A lone tryptophan, displayed on a helix, marked the site on the bacterial ClpS core domain-containing adaptor protein against which this nanobody was designed. All structures and outcomes came from building and evaluating computer models of the interface, not from measurement.

Target sequence: MLAQAAAPPPGQLAPEEVVDVGTGGGEGSKVFLFNCECHSFEEVISQLLKAVPGMIRPLAEKLAWRVHTQGLAEVFRGSASECDRVAKVLGETGLIVQVL

Starting nanobody: QVQLQESGGGLVQPGGSLRLSCAASGLTFSDYIFGWFRQAPGKEREFVAMISVSFGGTDYADSVKGRFTISRDNGKNTVYLQMDSLKPEDTAVYYCAAKDKSRPGSFRVEGYGSWGQGTQVTVSS

This is the structural model for those sequences.
């Protein structure tokens, strides 16, 4: 169904979220990276550079900073299969990753 | 070994300004995230601002946003805290701290491995 587990309060719809026809892999899948205190800033940067096609260090630093300051960041969009591949590589070192 | 030395503290009237400096030695400056923290009498040490030296990203406590600015000078291995529109509530000992980007841990007090000895800032009429 839709990505985020944190449900809105009763009486509040998920805003303008698209009605999903199921859990089939689709266009517009996204990879989110979540903060954990178990990894260093440099470890997050290194895995982003390894996992995400076309990633460059200035962007990886910005995303890692966002993960640490805001708790999560979207780090990739693509097909379900591309996102699964990216998430697998990001998770090799134990980073907390979710494909949505 | 890493050493951090703060300077620039003092007595200032409400509405005034001060600029704190943190000179760092014994480290590769671009490998670090620097933070300013403060501790008022009877209170816990609290986060004020932080900067990643390498890419320049910053973050601030809500209580100081719009009034304080953190910056760095890579040529001098120095981090600054420009404090404007100072209030009596800003009275505290201000500490510079450094966090190695290669170490895991939080951006809170417990995640910073190196600390200066502090500089007093007093805002009073």
């Amino acid at each position: 169904m839709l990505a985020q587990a944190a449900a809105p309060p009763p009486g509040q719809l998920a805003p303008e979220e698209v009605v999903d026809v199921g859990t089939g892999g689709g266009e517009g899948s996204k990879v989110f990276l979540f903060n954990c205190e178990c990894h260093s800033f440099e470890e997050v940067i290194s895995q982003l550079l390894k996992a995400v096609p076309g990633m460059i260090r200035p962007l990886a630093e910005k995303l890692a900073w966002r993960v640490h300051t805001q708790g999560l960041a979207e780090v990739f969009r693509g097909s379900a299969s591309e996102c699964d591949r990216v998430a697998k590589v990001l998770g090799e070192t134990g980073l907390i990753v979710q494909v949505l | 070994q890493v050493q951090l030395q703060e300077s620039g503290g003092g007595l200032v009237q409400p509405g005034g300004s001060l600029r704190l400096s943190c000179a760092a030695s014994g480290l590769t400056f671009s490998d670090y995230i620097f933070g300013w923290f403060r501790q008022a009498p009877g209170k816990e040490r609290e986060f004020v601002a932080m900067i990643s030296v390498s890419f320049g990203g910053t973050d601030y406590a809500d209580s100081v946003k719009g009034r304080f600015t953190i910056s760095r000078d890579n040529g001098k291995n120095t981090v600054y805290l420009q404090m404007d529109s100072l209030k009596p509530e800003d009275t505290a000992v201000y500490y510079c701290a450094a966090k190695d980007k290669s170490r895991p841990g939080s951006f809170r007090v417990e995640g910073y491995g190196s600390w200066g000895q502090g500089t007093q800032v007093t805002v009073s009429s």

Numbering is sequential along each chain rather than by an antibody scheme, and residues belong to the nanobody unless assigned to the target. In the starting model, Ile33, Met50, Ser52, Phe55 and Phe107 surrounded that tryptophan, target Trp65. CDR3 also formed backbone hydrogen bonds, from Lys101 to target Phe41 and Glu42, and from Gly105 to target Glu37. Each candidate was made from, and compared with, the best design so far, called the working design.

## Candidate 1

Gly105Lys, in CDR3, was predicted to be strongly deleterious and was discarded. Glycine had bonded to the backbone of target Glu37, whereas the mutant could not be placed reliably. Such a close approach between main chains may leave no room for a side chain.

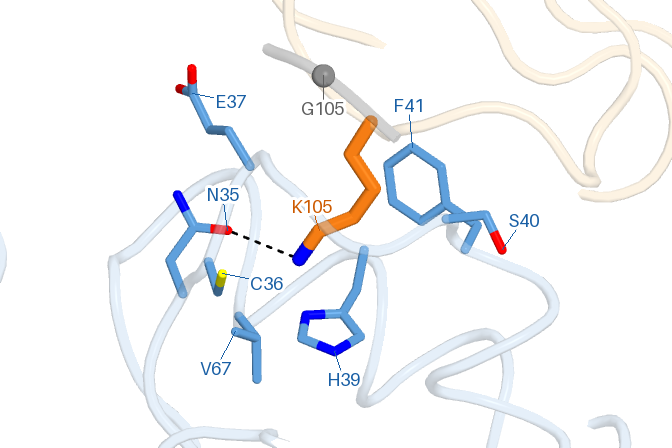
Gly105Lys is shown near target Glu37 and His39, with the old residue in gray, the new in orange and the target in blue. Each close-up shows one of several predicted models, with close polar atoms joined by dashes; some don't hold up in repeat predictions, and the text doesn't count them.

## Candidate 2

Ser102Phe, in CDR3, ranked higher and entered the working design. Serine had only grazed target Ser40 and Glu42, while phenylalanine packed against that glutamate. The ring plausibly covered the nonpolar stem of the acidic side chain.

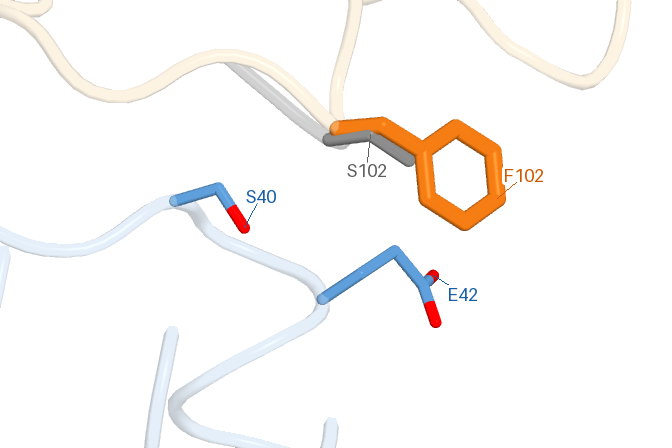
Ser102Phe is shown beside target Ser40 and Glu42.

## Candidate 3

Val53Pro/Lys101Ser/Phe107Met/Tyr112Phe was predicted to be beneficial, and all four mutations were carried forward. Pro53 gave CDR2 a contact with target Phe41. Ser101 kept the backbone bonds, giving up lysine's salt bridge to target Glu42 but also its proximity to the like-charged target Arg57. Met107 held target Trp65 and His68 without reaching Phe41, and position 112 still made no steady contact.

Nearby, Ser54 and the Phe55 backbone gained hydrogen bonds to target Glu61, as Phe55 shifted its packing from target Lys62 and Trp65 to Pro58. The gain could not be assigned to one mutation.

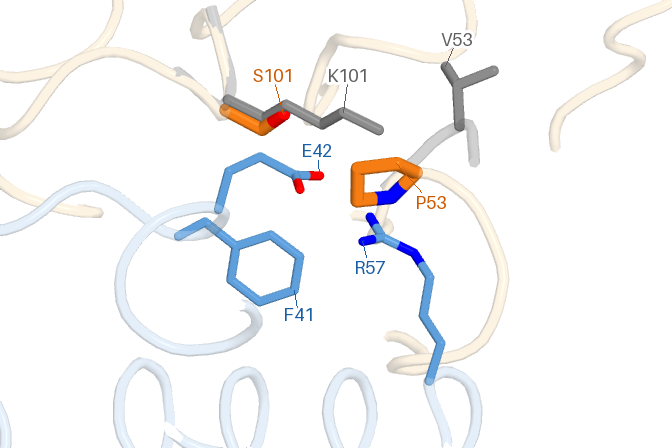
Lys101Ser and Val53Pro are shown with target Phe41, Glu42 and Arg57.

## Candidate 4

Ser54Thr/Gly56Arg/Phe102Leu/Gly105Tyr ranked far lower and was dropped. No dependable complex emerged, whereas Ser54, Phe102 and Gly105 had engaged target Glu61, Glu42 and Glu37, respectively. Loss of Gly105 was a likely contributor, given candidate 1, but was not isolated here.

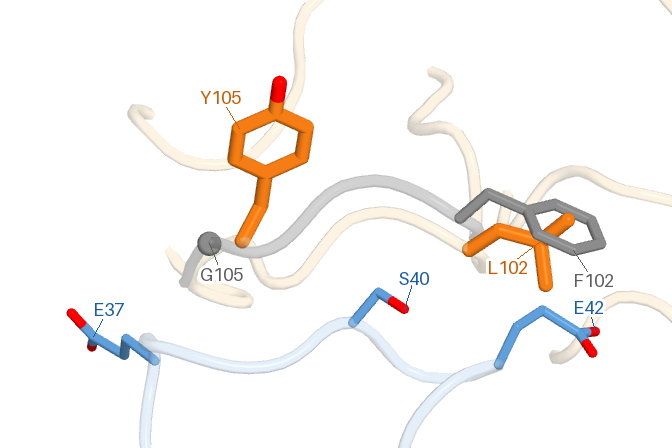
Gly105Tyr and Phe102Leu are laid onto the earlier pose near target Glu37, Ser40 and Glu42.

## Candidate 5

Ser52Gly/Phe55Tyr/Phe102Tyr/Pro104Tyr was predicted to be highly deleterious and was not kept. The nanobody adopted a different pose. Position 52 left target Trp65, position 55 left target Glu61, and position 102 lost steady contact. Tyr104 lay against target Ala87 and Lys88 instead of Cys38 and His39. These changes reflected a wholesale move and said little about each side chain.

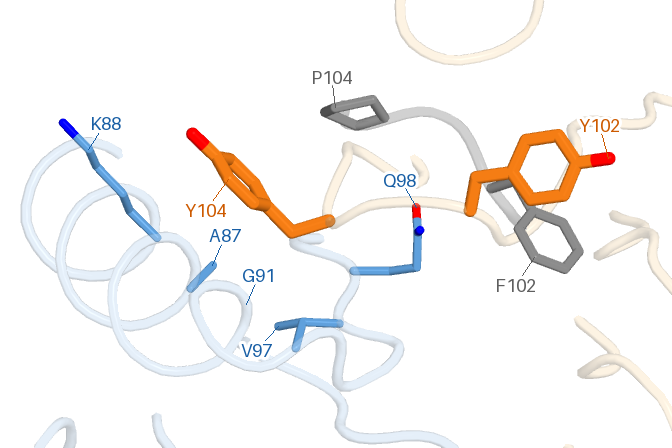
Pro104Tyr and Phe102Tyr are shown with target Ala87 and Lys88, with the old binder laid onto the new pose.

## Candidate 6

Met50Trp, in CDR2, ranked far below the working design. Methionine had rested on target Trp65, and its replacement left no credible binding mode. A rigid indole was probably too large for a space that a flexible chain had fitted.

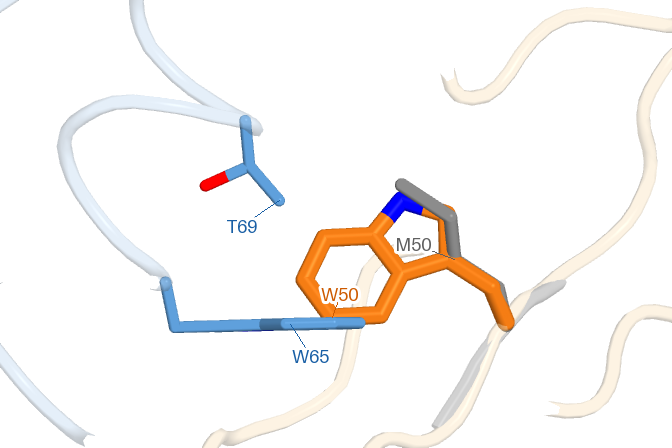
Met50Trp is superimposed on the earlier pose beside target Trp65 and Thr69.

## Candidate 7

Ile33Lys, in CDR1, was rejected as strongly deleterious in the prediction. Isoleucine had bridged target Phe41 and Trp65, while the lysine variant had no well-defined placement. Burying a charge between these aromatic residues was presumably costly.

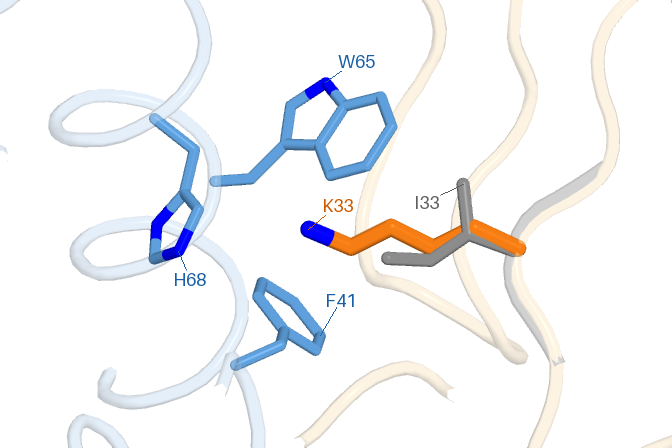
Ile33Lys is laid onto the earlier pose among target Phe41, Trp65 and His68.

## Candidate 8

The reversion Ser101Lys ranked far lower, so serine stayed. Serine had lain against target Phe41 while making its backbone bonds, but the revertant could not be positioned with confidence. Because lysine had been accommodated at the start, the intervening mutations, perhaps Pro53 beside the same ring, may have reduced the room available.

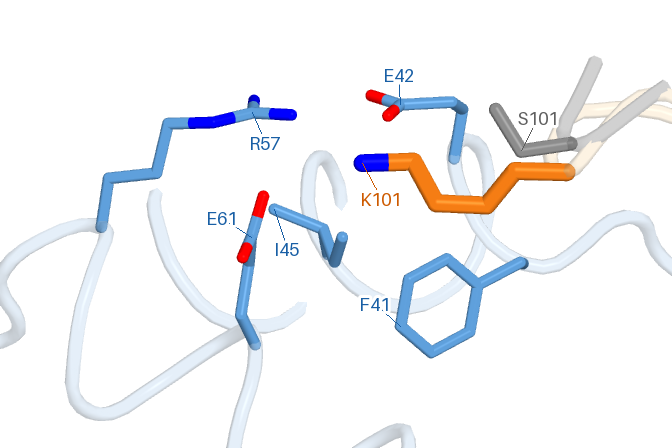
Ser101Lys is overlaid on the earlier pose near target Phe41, Glu42 and Arg57.

## Candidate 9

Ile33Val was predicted to be strongly deleterious and was set aside. Valine still touched target Trp65 but no longer reached Phe41. Removing a single methylene apparently broke the bridge between the rings, suggesting that reach mattered as well as hydrophobicity.

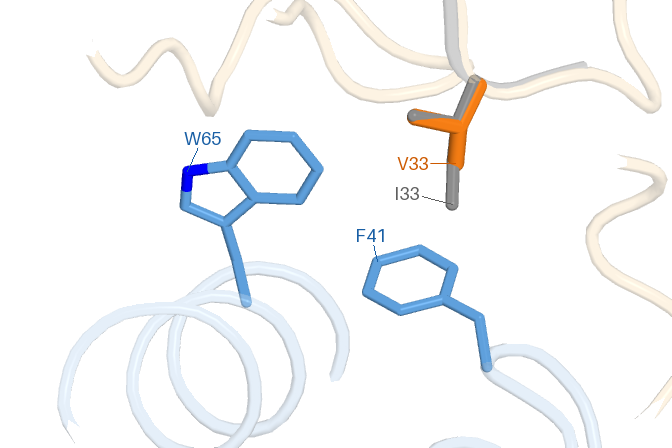
Ile33Val is shown with target Phe41 and Trp65.

## Candidate 10

Arg103Leu, in CDR3, ranked lower and was not retained. Both side chains merely brushed target Ser40. Pro104 gained packing on that serine, and Phe55 lost a backbone hydrogen bond to target Lys62, but the local contacts did not explain the decline.

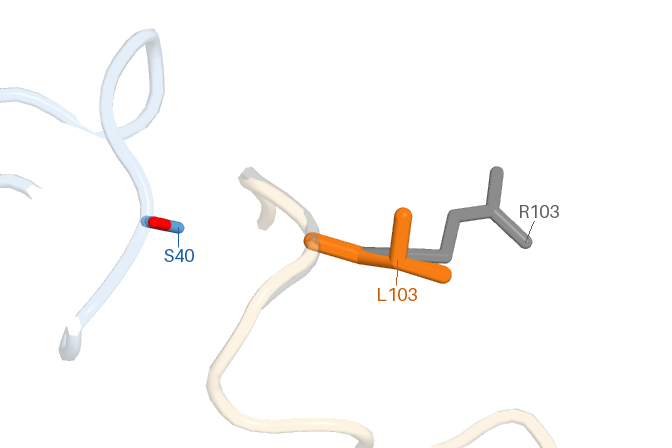
Arg103Leu is shown beside target Ser40.

## Candidate 11

Gly57Val, in CDR2, was predicted to be beneficial and joined the working design. Glycine had scarcely reached target Trp65, whereas valine packed against both it and target Lys62, probably filling a gap along the helix. Packing also appeared between Ser52 and target Glu61, Phe55 and target Arg57, and Asp59 and target Trp65. These gains seemingly outweighed hydrogen bonds lost from Ser54 to target Glu61 and from Phe55 to target Lys62.

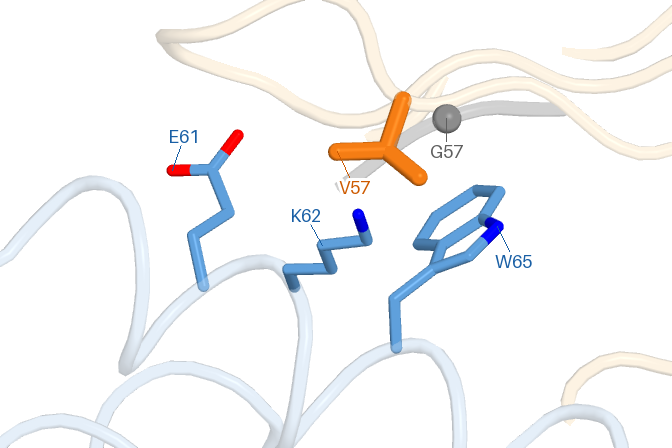
Gly57Val is shown with target Glu61, Lys62 and Trp65.

## Candidate 12

With Met107Val, in CDR3, the design ranked lower, and methionine was kept. Valine retained target His68 but lost Trp65, presumably being too short to span both. A salt bridge between Arg108 and target Glu37 also disappeared.

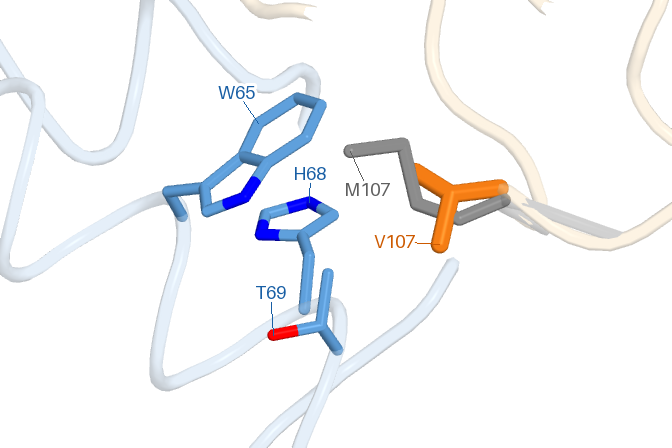
Met107Val is shown near target Trp65, His68 and Thr69.

## Candidate 13

Phe55Tyr/Asp59Arg/Gly105Asp/Ser106Tyr ranked far lower and was discarded. Phe55 and Asp59 had lined the target helix bearing Trp65, with Gly105 and Ser106 near target Glu37, but the mutant gave no trustworthy complex. The causes could not be separated, although Gly105 had again been replaced, this time by an acid that target Glu37 might repel.

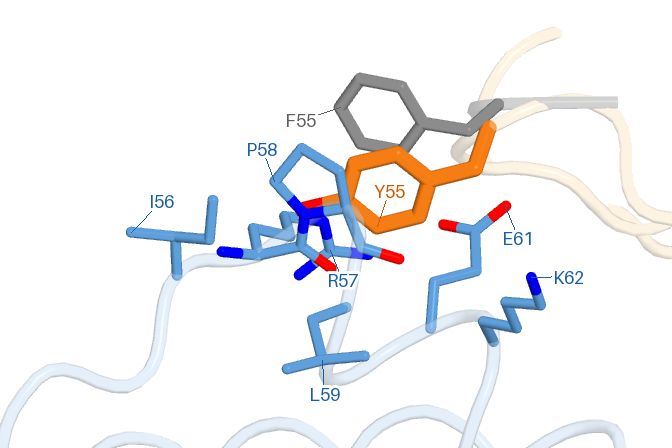
Phe55Tyr is laid onto the earlier pose near target Arg57, Pro58 and Glu61.

## Candidate 14

Phe102Tyr was predicted to be neutral, leaving the working design unchanged. Either ring packed against target Glu42, and the added hydroxyl appeared to contribute little.

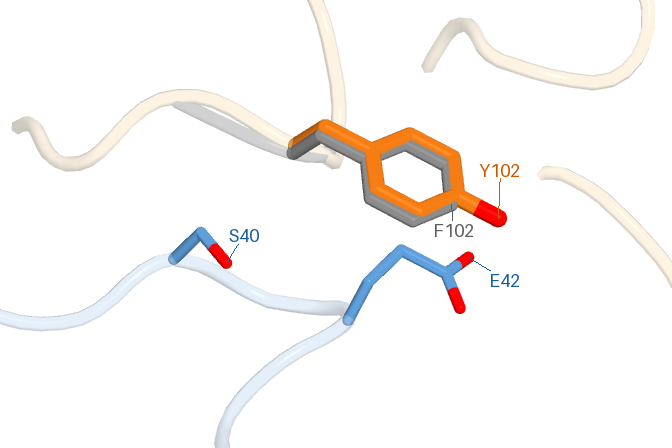
Phe102Tyr is shown beside target Ser40 and Glu42.

## Candidate 15

Ser54Trp/Thr58Val/Ser101Ile/Ser106Ala ranked far lower and was not adopted. Ser54 had made a backbone bond to target Glu61, while Trp54 bonded to that residue and spread over target Phe41, Ile45 and Trp65. Ala106 and Met107 gained packing on target Glu37 and Phe41, respectively, and position 58 stayed peripheral.

However, Ser52 lost target Glu61, and both Pro53 and position 101 lost their packing on target Phe41. Ile101 kept the backbone bonds but lacked serine's additional hydrogen bond to target Glu42. The larger residues may have displaced better-fitting contacts.

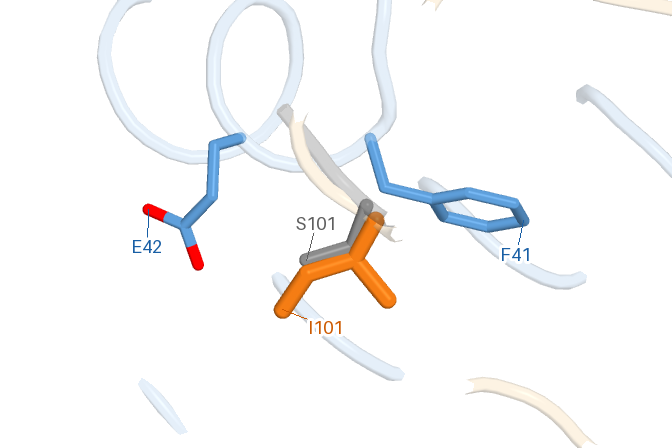
Ser101Ile is shown with target Phe41 and Glu42.

## Candidate 16

Ile33Ser/Met50Val/Val57Tyr/Met107Tyr was predicted to be deleterious and was dropped. Ser33 lost target Phe41 and hardly met Trp65, while Val50 stayed on that tryptophan. Tyr57 added packing on target Glu61 and a hydrogen bond to the target Pro58 backbone. Arg108 exchanged its salt bridge with target Glu37 for a bond to target Thr69, and Glu110 came close to the like-charged Glu37 of the target.

Tyr107 reached target Phe41, which might explain why the penalty was milder than for Ile33Val alone, although this was not tested separately.

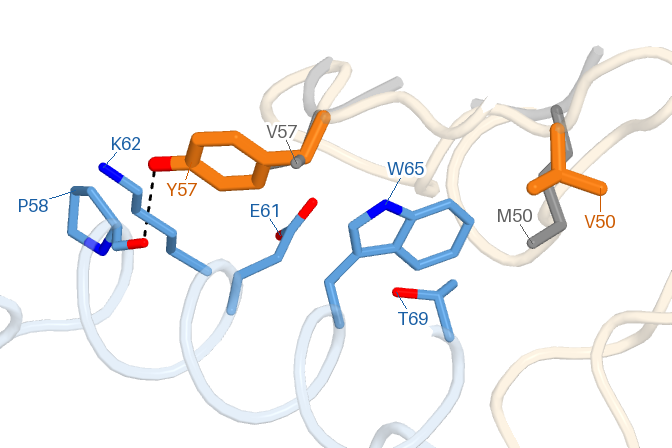
Val57Tyr and Met50Val are shown with target Pro58, Glu61, Lys62 and Trp65.

## Candidate 17

Pro104Tyr ranked far below the working design. Proline had nestled against target Cys38 and His39, and with tyrosine no reliable pose was found. Consistent with candidate 5, its compact ring may have both fitted the target loop and shaped the turn presenting Gly105.

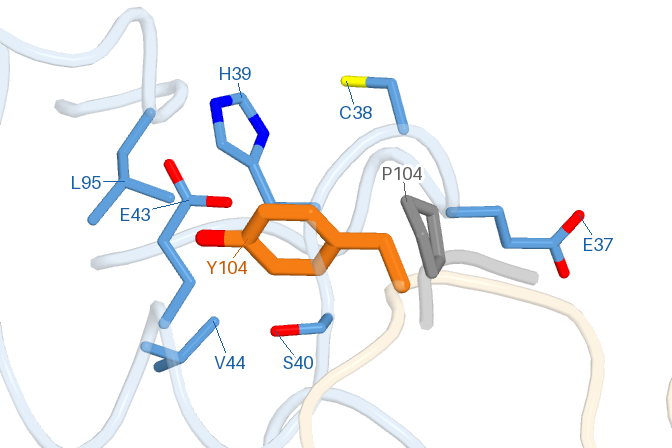
Pro104Tyr is overlaid on the earlier pose near target Cys38, His39 and Ser40.

## Candidate 18

Ser101Glu was predicted to be highly deleterious and was rejected. The backbone bonds survived, but serine's additional hydrogen bond to target Glu42 gave way to a close approach of negative charges. Repulsion probably contributed, although the results with lysine and isoleucine suggested a size limit as well.

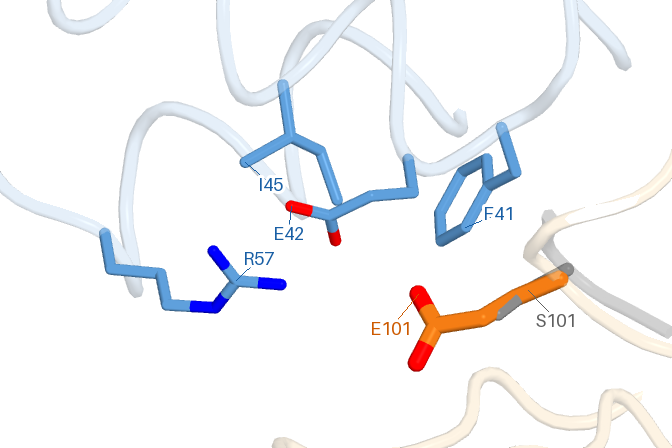
Ser101Glu is shown with target Phe41, Glu42 and Arg57.

## The final design

Candidate 11 was the best overall and ranked far higher than the starting nanobody. It carried Val53Pro/Gly57Val/Lys101Ser/Ser102Phe/Phe107Met/Tyr112Phe, and its interface was predicted with confidence.

Final sequence: QVQLQESGGGLVQPGGSLRLSCAASGLTFSDYIFGWFRQAPGKEREFVAMISPSFGVTDYADSVKGRFTISRDNGKNTVYLQMDSLKPEDTAVYYCAAKDSFRPGSMRVEGFGSWGQGTQVTVSS

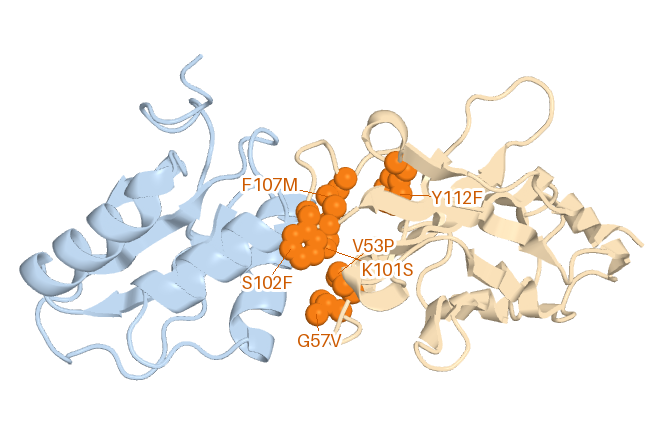
The final complex is shown with the target in pale blue, the nanobody in pale orange and the mutated side chains as orange spheres.

## What the target wanted from a binder

The predictions favored closely fitted, mostly nonpolar side chains around target Trp65 and Phe41. Ile33 bridged the rings, Met50, Val57 and Met107 covered the tryptophan, and Pro53 met the phenylalanine. Around this core, Ser52 and the CDR2 backbone bonded to target Glu61, and Arg108 paired with target Glu37.

Along target residues 37 to 42, the models favored a close backbone approach by CDR3, with a small serine at 101, phenylalanine or tyrosine at 102, proline at 104 and glycine at 105. They disfavored charge at 33, shorter side chains at 33 or 107, a bulky ring at 50, larger or charged residues at 101 in the improved designs, and every tested replacement of Pro104 or Gly105.